# Side-chain replacements in a minibinder against a MIP18 family-like protein

The target is a MIP18 family-like domain-containing protein from Pseudomonadota.

Target sequence: MVERPPIETLREGVVTALRSVYDPEIPVDVYELGLIYEVEVDEEGFVDVLMTLTSPACPVAGQMPIMIKAAVEQVRGVEAAEVELTWDPPWSQDRMSESARLQLGFM

Starting binder sequence: SRYLLRQYLKELRRGFRFAVFRIYYKSKRNGASDEELRVLEEAKEKISSLDERLFDIIIDKAKEVLPEDVADFIAEGFNAIREVLELLR

The predicted pose of the binder on its target:
Amino acid sequence: MVERPPIETLREGVVTALRSVYDPEIPVDVYELGLIYEVEVDEEGFVDVLMTLTSPACPVAGQMPIMIKAAVEQVRGVEAAEVELTWDPPWSQDRMSESARLQLGFM
Amino acid sequence: SRYLLRQYLKELRRGFRFAVFRIYYKSKRNGASDEELRVLEEAKEKISSLDERLFDIIIDKAKEVLPEDVADFIAEGFNAIREVLELLR
Repeated sequence: MVERPPIETLREGVVTALRSVYDPEIPVDVYELGLIYEVEVDEEGFVDVLMTLTSPACPVAGQMPIMIKAAVEQVRGVEAAEVELTWDPPWSQDRMSESARLQLGFM
Repeated sequence: SRYLLRQYLKELRRGFRFAVFRIYYKSKRNGASDEELRVLEEAKEKISSLDERLFDIIIDKAKEVLPEDVADFIAEGFNAIREVLELLR
């Protein structure tokens, strides 16, 4: 077995995994959309993700935390992930990256 | 200020929830009983509750089912949350 990566490398792997998860209604990954509020990683490979959704009324809202947990748990060195959904602060378009805005509305 | 207490409460709940999550995962890997795992899941779910009567119920279940050191940790966490909630009233 290989040693667990340093926390910063592990965090980078988690962010890369989050970029692989897409919103079901908006063709942009959850990280670029600004849906990920916090990512905490500890030395034992446990991960805590605080996130939101674009709307609390989204019919597939329950699936997003499950998809994110699964993606993060595939990262080398992650032992397990917990995903917490919050609505405070509520999401807004201002949270999207510049590249996401260009992809969606400026083209 | 009440704003700072609310922020502290949010951080306290997140930290406690994450700690209980780690305990759950380690217990599951180490072959904890289904009853132990159910109590740990219930504890995690109740951390965000505003109904403090649920805290005493889950603390009592934890003391009945879980190892003493784990049950004590659970009780300390819920009691810390209760103290902050009382300051916010």

Every structure and outcome here reflects a computed view of the interface, not a laboratory measurement.

## 1. R17K/K26R

On the binder's first helix, Arg17 lies against target Glu82 and forms a salt bridge with it, while Lys26 pairs with target Glu44 and rests on Phe46. If the binder takes on R17K/K26R, its engagement with the target is predicted to be impaired.

Lys17 pairs with target Glu84 instead, Arg26 keeps Glu44 but leaves Phe46, and binder Tyr25 lets go of target Glu79. Both charges are conserved, so side-chain shape probably matters, though neither replacement can be blamed alone. The starting design remains the baseline.

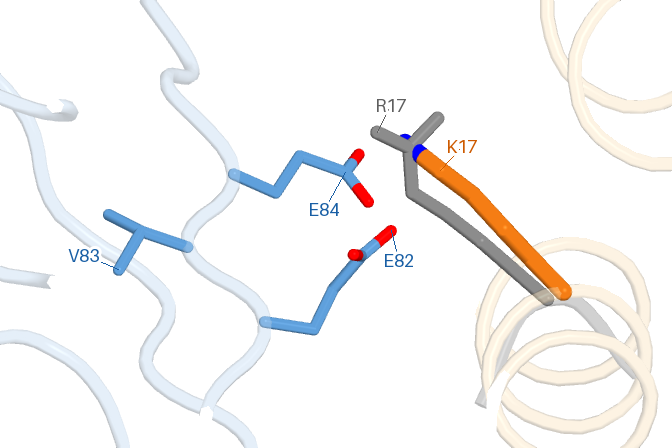
R17K, with the old side chain in gray, the new one in orange, and target Glu82, Val83 and Glu84 in blue. Only one of the repeated predictions is pictured each time, with dashes for its possible hydrogen bonds; the text goes by what most predictions agree on, which may be fewer bonds.

## 2. R17P/F18W

Binder Arg17 pairs with target Glu82, and its neighbor Phe18 covers Phe46, Val47 and Asp48 on a target strand. The computed verdict on R17P/F18W is strongly detrimental.

No reliable binding arrangement emerges. Proline may distort the helix and tryptophan may crowd the strand, but their effects cannot be separated here.

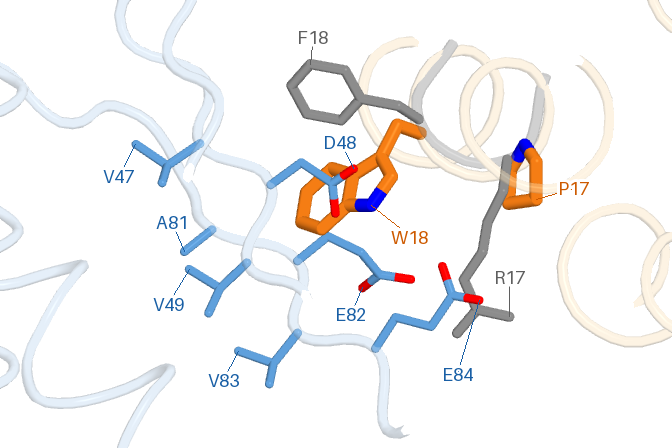
R17P/F18W overlaid on the baseline pose, near target Val47, Asp48, Glu82 and Glu84.

## 3. R29Y

Binder Arg29, late in the first helix, forms a salt bridge with Glu79 in a target loop. Following R29Y, the binder is expected to hold the target far less tightly.

Its placement becomes uncertain. Tyrosine cannot supply the positive charge, which suggests that the ion pair helps secure this end of the helix.

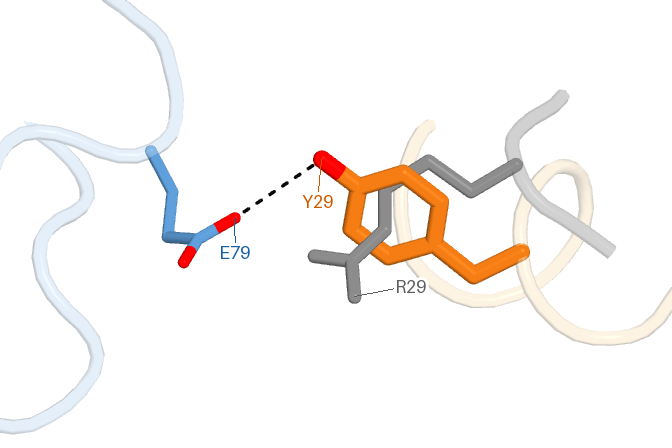
R29Y beside target Glu79.

## 4. R22F

Binder Arg22 both pairs with target Asp42 and leans on target Phe46. With R22F, predicted binding moves sharply downward.

The mutant has no well-defined position on the target. A phenyl ring could in principle pack against Phe46, but it offers aspartate no countercharge, a likely cause of the loss.

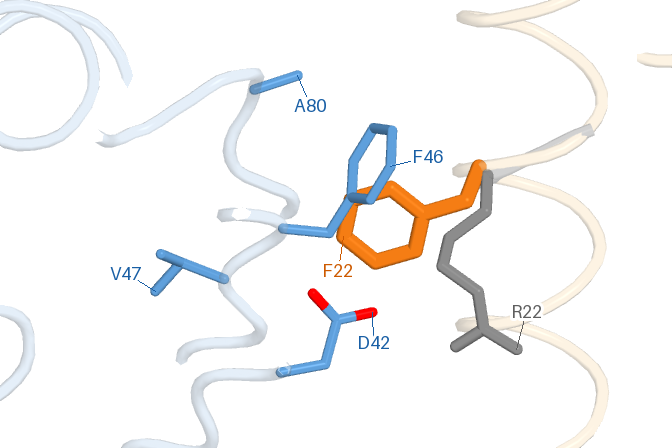
R22F overlaid on the baseline pose, near target Asp42 and Phe46.

## 5. E11R

Glu11, on the binder's first helix, sits close to the similarly charged target Glu38. With E11R, modelled binding comes out stronger than for the baseline.

Arg11 forms a salt bridge with Glu38, so the gain plausibly comes from exchanging repulsion for attraction. E11R is carried forward into the baseline.

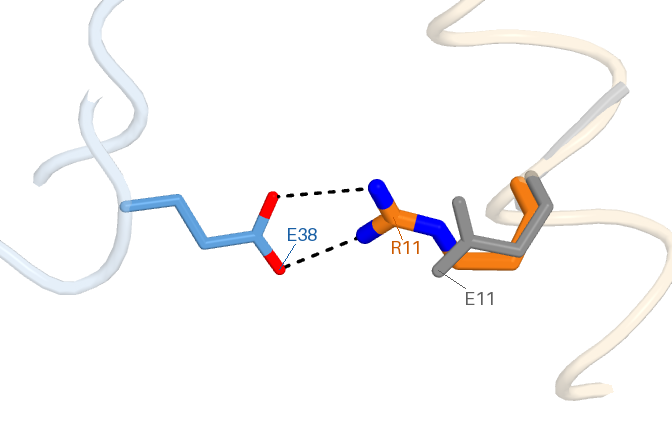
E11R beside target Glu38.

## 6. Y25R

Binder Tyr25 nestles against target Phe46, Glu79 and Ala80 and hydrogen-bonds to the Glu79 backbone. In mutant Y25R, predicted binding is greatly diminished.

No convincing complex forms. Although the surface is acidic, a flexible cation apparently cannot stand in for a ring that provides both packing and a well-placed hydroxyl.

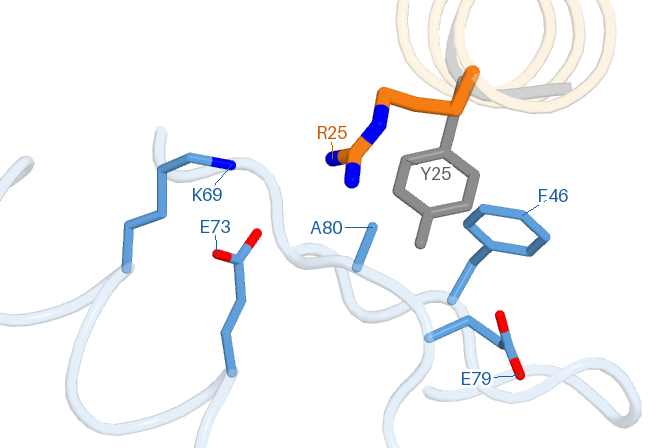
Y25R with target Phe46, Glu79 and Ala80.

## 7. F18L

The ring of binder Phe18 lies across target Phe46, Val47 and Asp48. If the binder takes on F18L, its engagement is expected to be severely impaired.

Leu18 retains those partners and also touches target Glu40 and Asp42. Elsewhere, binder Arg14 and Arg17 gain polar contacts with target Asp48, while binder Arg11 loses target Glu38. The interface may be shifting around a differently shaped side chain, but the contacts do not readily explain so large a drop.

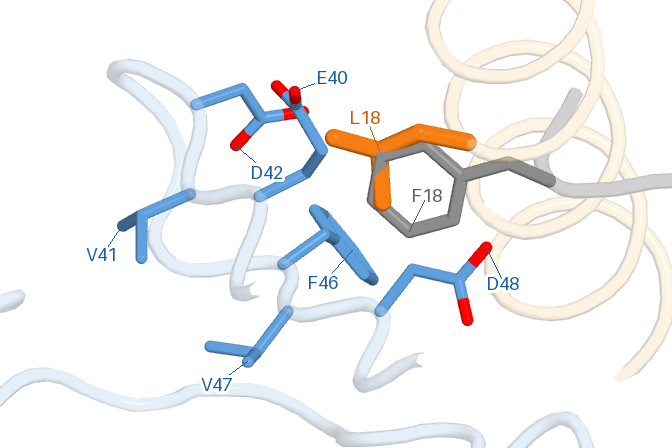
F18L among target Glu40, Asp42, Phe46, Val47 and Asp48.

## 8. F18Y/Y25L

Binder Phe18 and Tyr25 both touch target Phe46, and Tyr25 also holds the backbone of target Glu79. The prediction for F18Y/Y25L is heavily unfavorable.

The binder cannot be placed with confidence. Leucine lacks the hydroxyl for that backbone bond, while tyrosine adds one at a packing position; either could contribute.

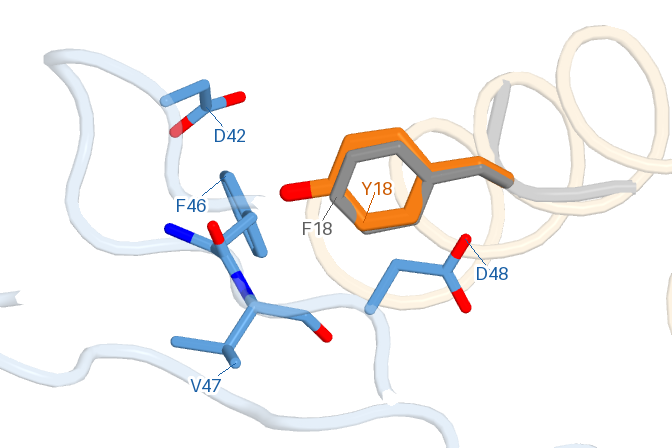
F18Y in the double mutant, overlaid on the baseline pose near target Asp42, Phe46, Val47 and Asp48.

## 9. K26M

Binder Lys26 pairs with Glu44 in a target loop and lies against target Phe46. Following K26M, the binder is predicted to bind about as tightly as the baseline.

Met26 keeps the packing without the salt bridge, and binder Arg13 picks up target Glu84. The charge at position 26 seems dispensable, unless that new pair compensates. The baseline keeps Lys26.

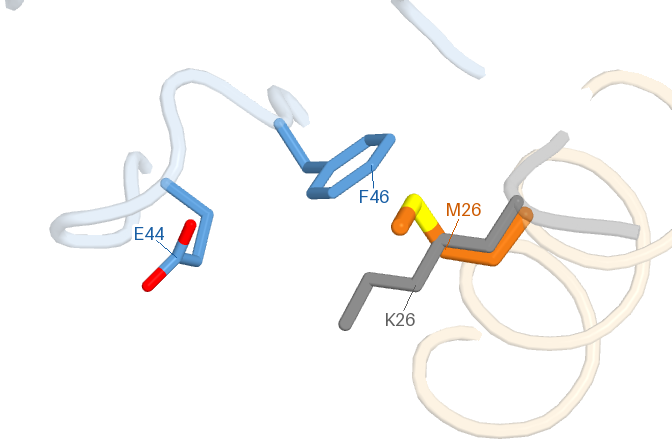
K26M beside target Glu44 and Phe46.

## 10. F21R

Binder Phe21 rests on the target strand carrying Ala80, Ala81 and Glu82. For F21R, the direction of computed binding is steeply downward.

The docking is no longer well defined. The two alanines offer a small nonpolar surface that probably suits a ring much better than a charged group.

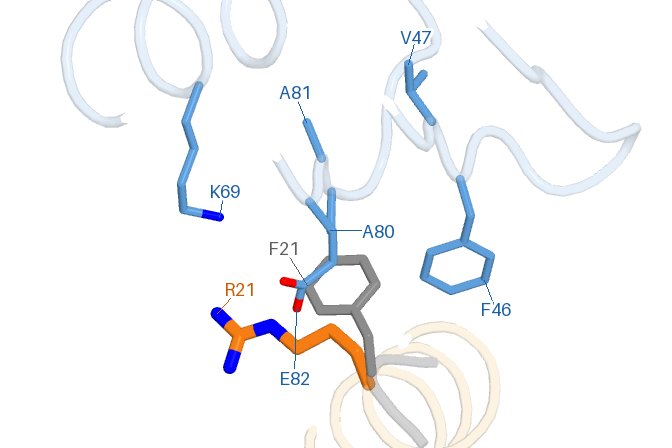
F21R with target Phe46, Ala80, Ala81 and Glu82.

## 11. F18Y

Here binder Phe18, over target Phe46, Val47 and Asp48, gains a hydroxyl with no accompanying replacement. With F18Y, predicted binding comes out weaker than for the baseline.

Tyr18 hydrogen-bonds to the Phe46 backbone and still touches Phe46 and Asp48, but leaves Val47. The new bond may not repay the cost of desolvating the hydroxyl and moving the ring.

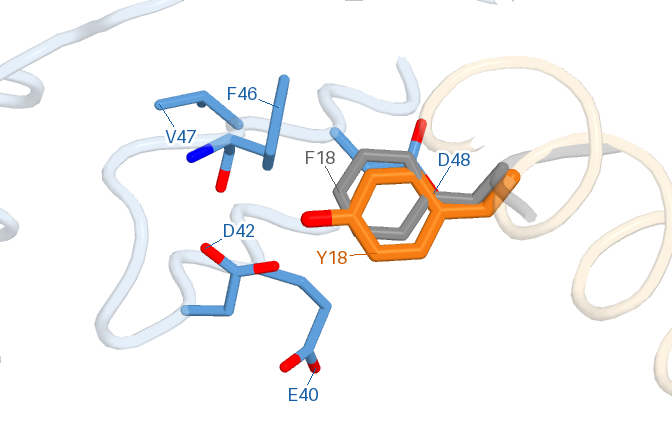
F18Y against target Phe46, Val47 and Asp48.

## 12. R22Y

Binder Arg22 spans target Asp42 and Phe46, pairing with one and packing against the other. Mutant R22Y shows greatly diminished binding in the prediction.

There is no dependable pose to inspect. Since a polar ring fares poorly just as phenylalanine does, this position probably needs arginine's charge or flexible reach.

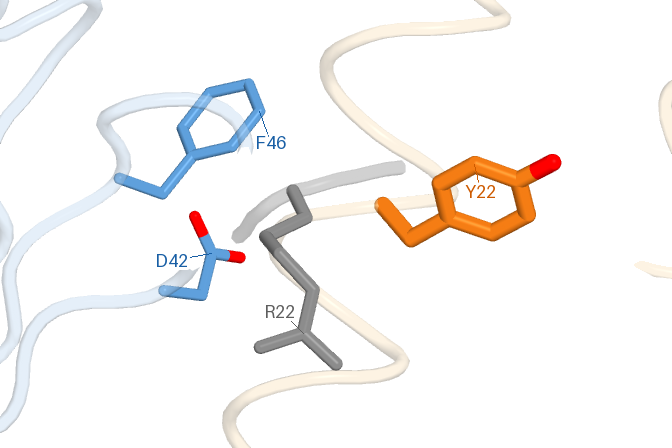
R22Y overlaid on the baseline pose, beside target Asp42 and Phe46.

## 13. F18A

This replacement removes the ring that binder Phe18 lays on target Phe46, Val47 and Asp48. If the binder takes on F18A, its modelled engagement is impaired.

Ala18 only grazes Asp48, whose salt bridge passes from binder Arg14 to Arg22, and binder Phe21 reaches target Phe46. Lost packing is the likely cost. Yet alanine does less harm than leucine, so size alone cannot explain this position.

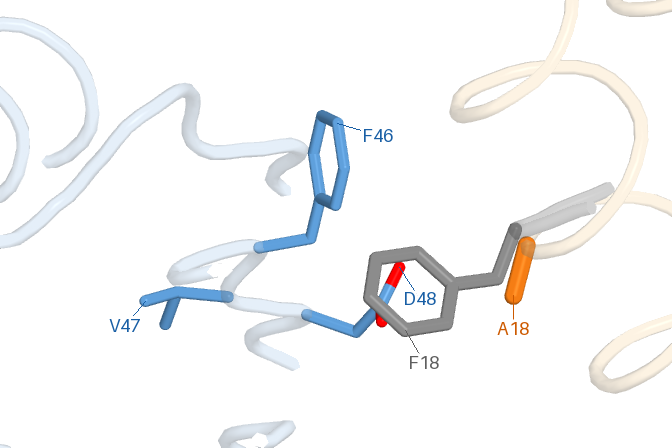
F18A opposite target Phe46, Val47 and Asp48.

## 14. F21S

Binder Phe21 covers target Ala80, Ala81 and Glu82. The computed verdict on F21S is detrimental.

Ser21 hydrogen-bonds to Glu82 but gives up the packing. Together with F21R, this suggests that covering the alanines is worth more than offering the glutamate another polar partner.

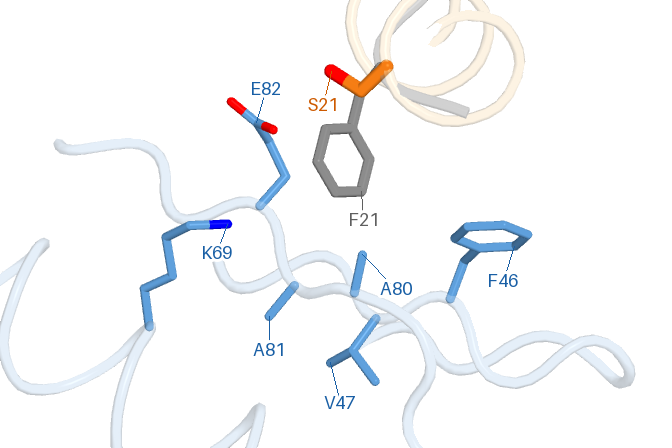
F21S opposite target Ala80, Ala81 and Glu82.

## 15. K46V

Lys46, on the binder's second helix, has no persistent contact with the target. Following K46V, the binder is expected to bind more tightly.

Val46 makes no lasting contact either, but binder Arg13 gains a salt bridge with target Glu84. That pair also appears with K26M, without a net benefit, so it may not be the whole explanation; the effect is presumably indirect. K46V joins E11R in the baseline.

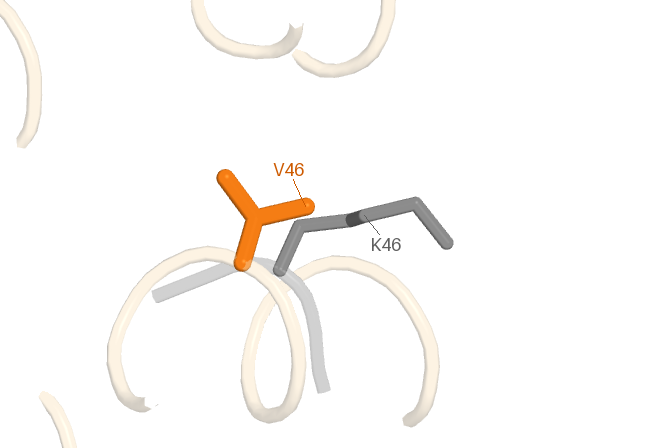
K46V, with no target residue near enough to be drawn.

## 16. K44H/D72N

Binder Lys44, on the second helix, lies against target Glu82 and pairs with it, while Asp72 on the fourth helix has no steady target partner. With K44H/D72N, predicted binding moves upward.

His44 hydrogen-bonds to Glu82, and Asn72 remains without a partner. Binder Phe18 adds packing against target Glu40, while binder Arg17 loses its packing against Glu82. Histidine may fit better, or removing an acid may help near an acidic target; neither is tested alone. Both enter the baseline.

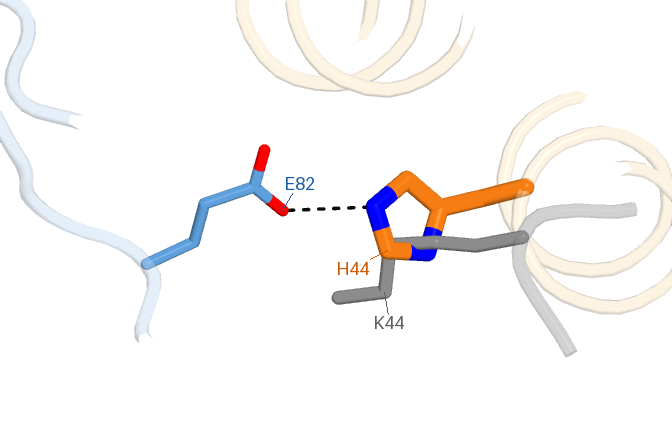
K44H beside target Glu82.

## 17. R13K/F18R

Binder Arg13 now pairs with target Glu84, and binder Phe18 touches target Glu40, Phe46, Val47 and Asp48. With R13K/F18R, computed binding comes out far weaker than for the baseline.

Lys13 has no stable partner, and Arg18 keeps only Asp48, with which it forms a salt bridge. That pair apparently cannot offset the combined loss of ring packing and the link from position 13.

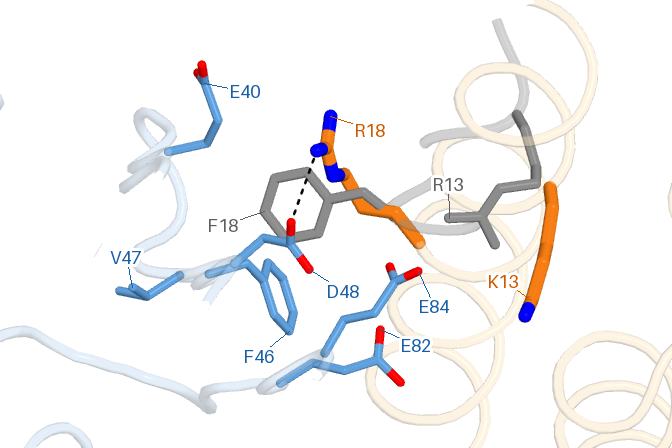
R13K/F18R with target Glu40, Phe46, Asp48 and Glu84.

## 18. R13H

Binder Arg13 reaches from the first helix to Glu84 on a target strand. In mutant R13H, modelled binding is greatly diminished.

His13 makes no lasting target contact. Binder Arg14 also loses Glu84, and binder Tyr25 releases target Glu79. Histidine is shorter and mostly neutral, and the missing ion pair may unsettle the helix along its length.

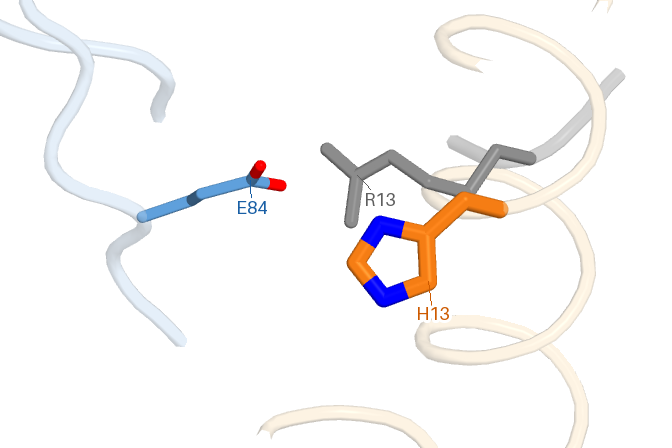
R13H near target Glu84.

## 19. R13K

This replacement keeps the positive charge that binder Arg13 presents to target Glu84. If the binder takes on R13K, its engagement is predicted to be impaired.

Lys13 preserves the salt bridge, but binder Phe18 loses target Glu40, and binder Tyr25 loses its packing and backbone bond with target Glu79. The milder penalty than with histidine suggests that charge helps, while arginine's longer reach and broader head may seat the helix better. Arg13 stays.

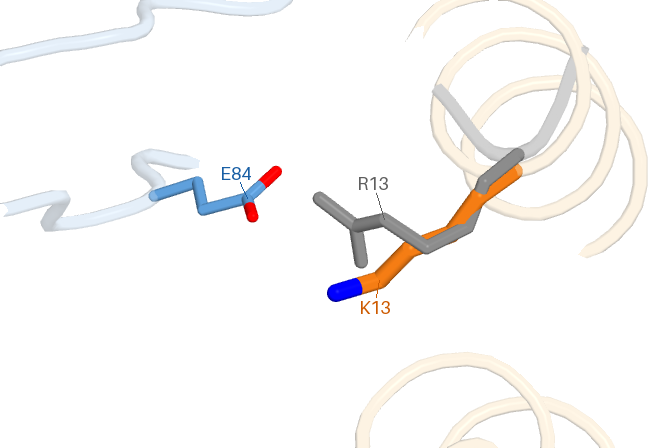
R13K near target Glu84.

## What this target wants from a binder

The best design overall carries E11R/K44H/K46V/D72N. Its predicted binding is far better than that of the start, and its interface is modelled with confidence.

Final binder sequence: SRYLLRQYLKRLRRGFRFAVFRIYYKSKRNGASDEELRVLEEAHEVISSLDERLFDIIIDKAKEVLPEDVANFIAEGFNAIREVLELLR

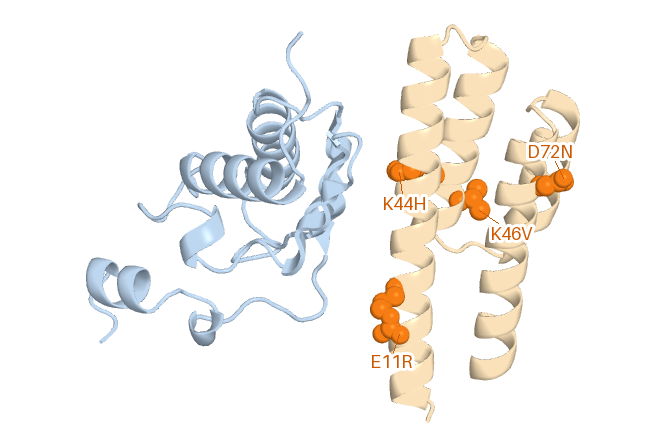
The whole final complex, with the target in pale blue, the binder in pale orange and side chains that differ from the start as orange spheres.

The predictions favor a helix that lays three aromatic side chains across the target's strands and an adjoining loop. Binder Phe18 covers target Glu40 and Phe46 through Asp48, and outperforms leucine, tyrosine and alanine. Binder Phe21 covers target Ala80 through Glu82, and binder Tyr25 combines packing around target Phe46 with a hydrogen bond to the Glu79 backbone.

Around these rings, the predictions favor long, positive side chains facing the target's acids. The clearest cases are binder Arg13, Arg22 and Arg29, paired with target Glu84, Asp42 and Glu79 respectively. Binder Lys10, Arg14 and Arg17 add further salt bridges, though none is replaced alone, and His44 hydrogen-bonds to target Glu82. Arginine is preferred to glutamate at binder position 11, but its bridge to target Glu38 is absent from the final model, so relief of repulsion may be what counts. Binder position 26 accepts methionine as well as lysine.

The predictions argue against placing an acid beside the target's acids, exchanging paired arginines for rings, or trading the central rings for small or charged side chains, even when a new hydrogen bond or salt bridge appears in return.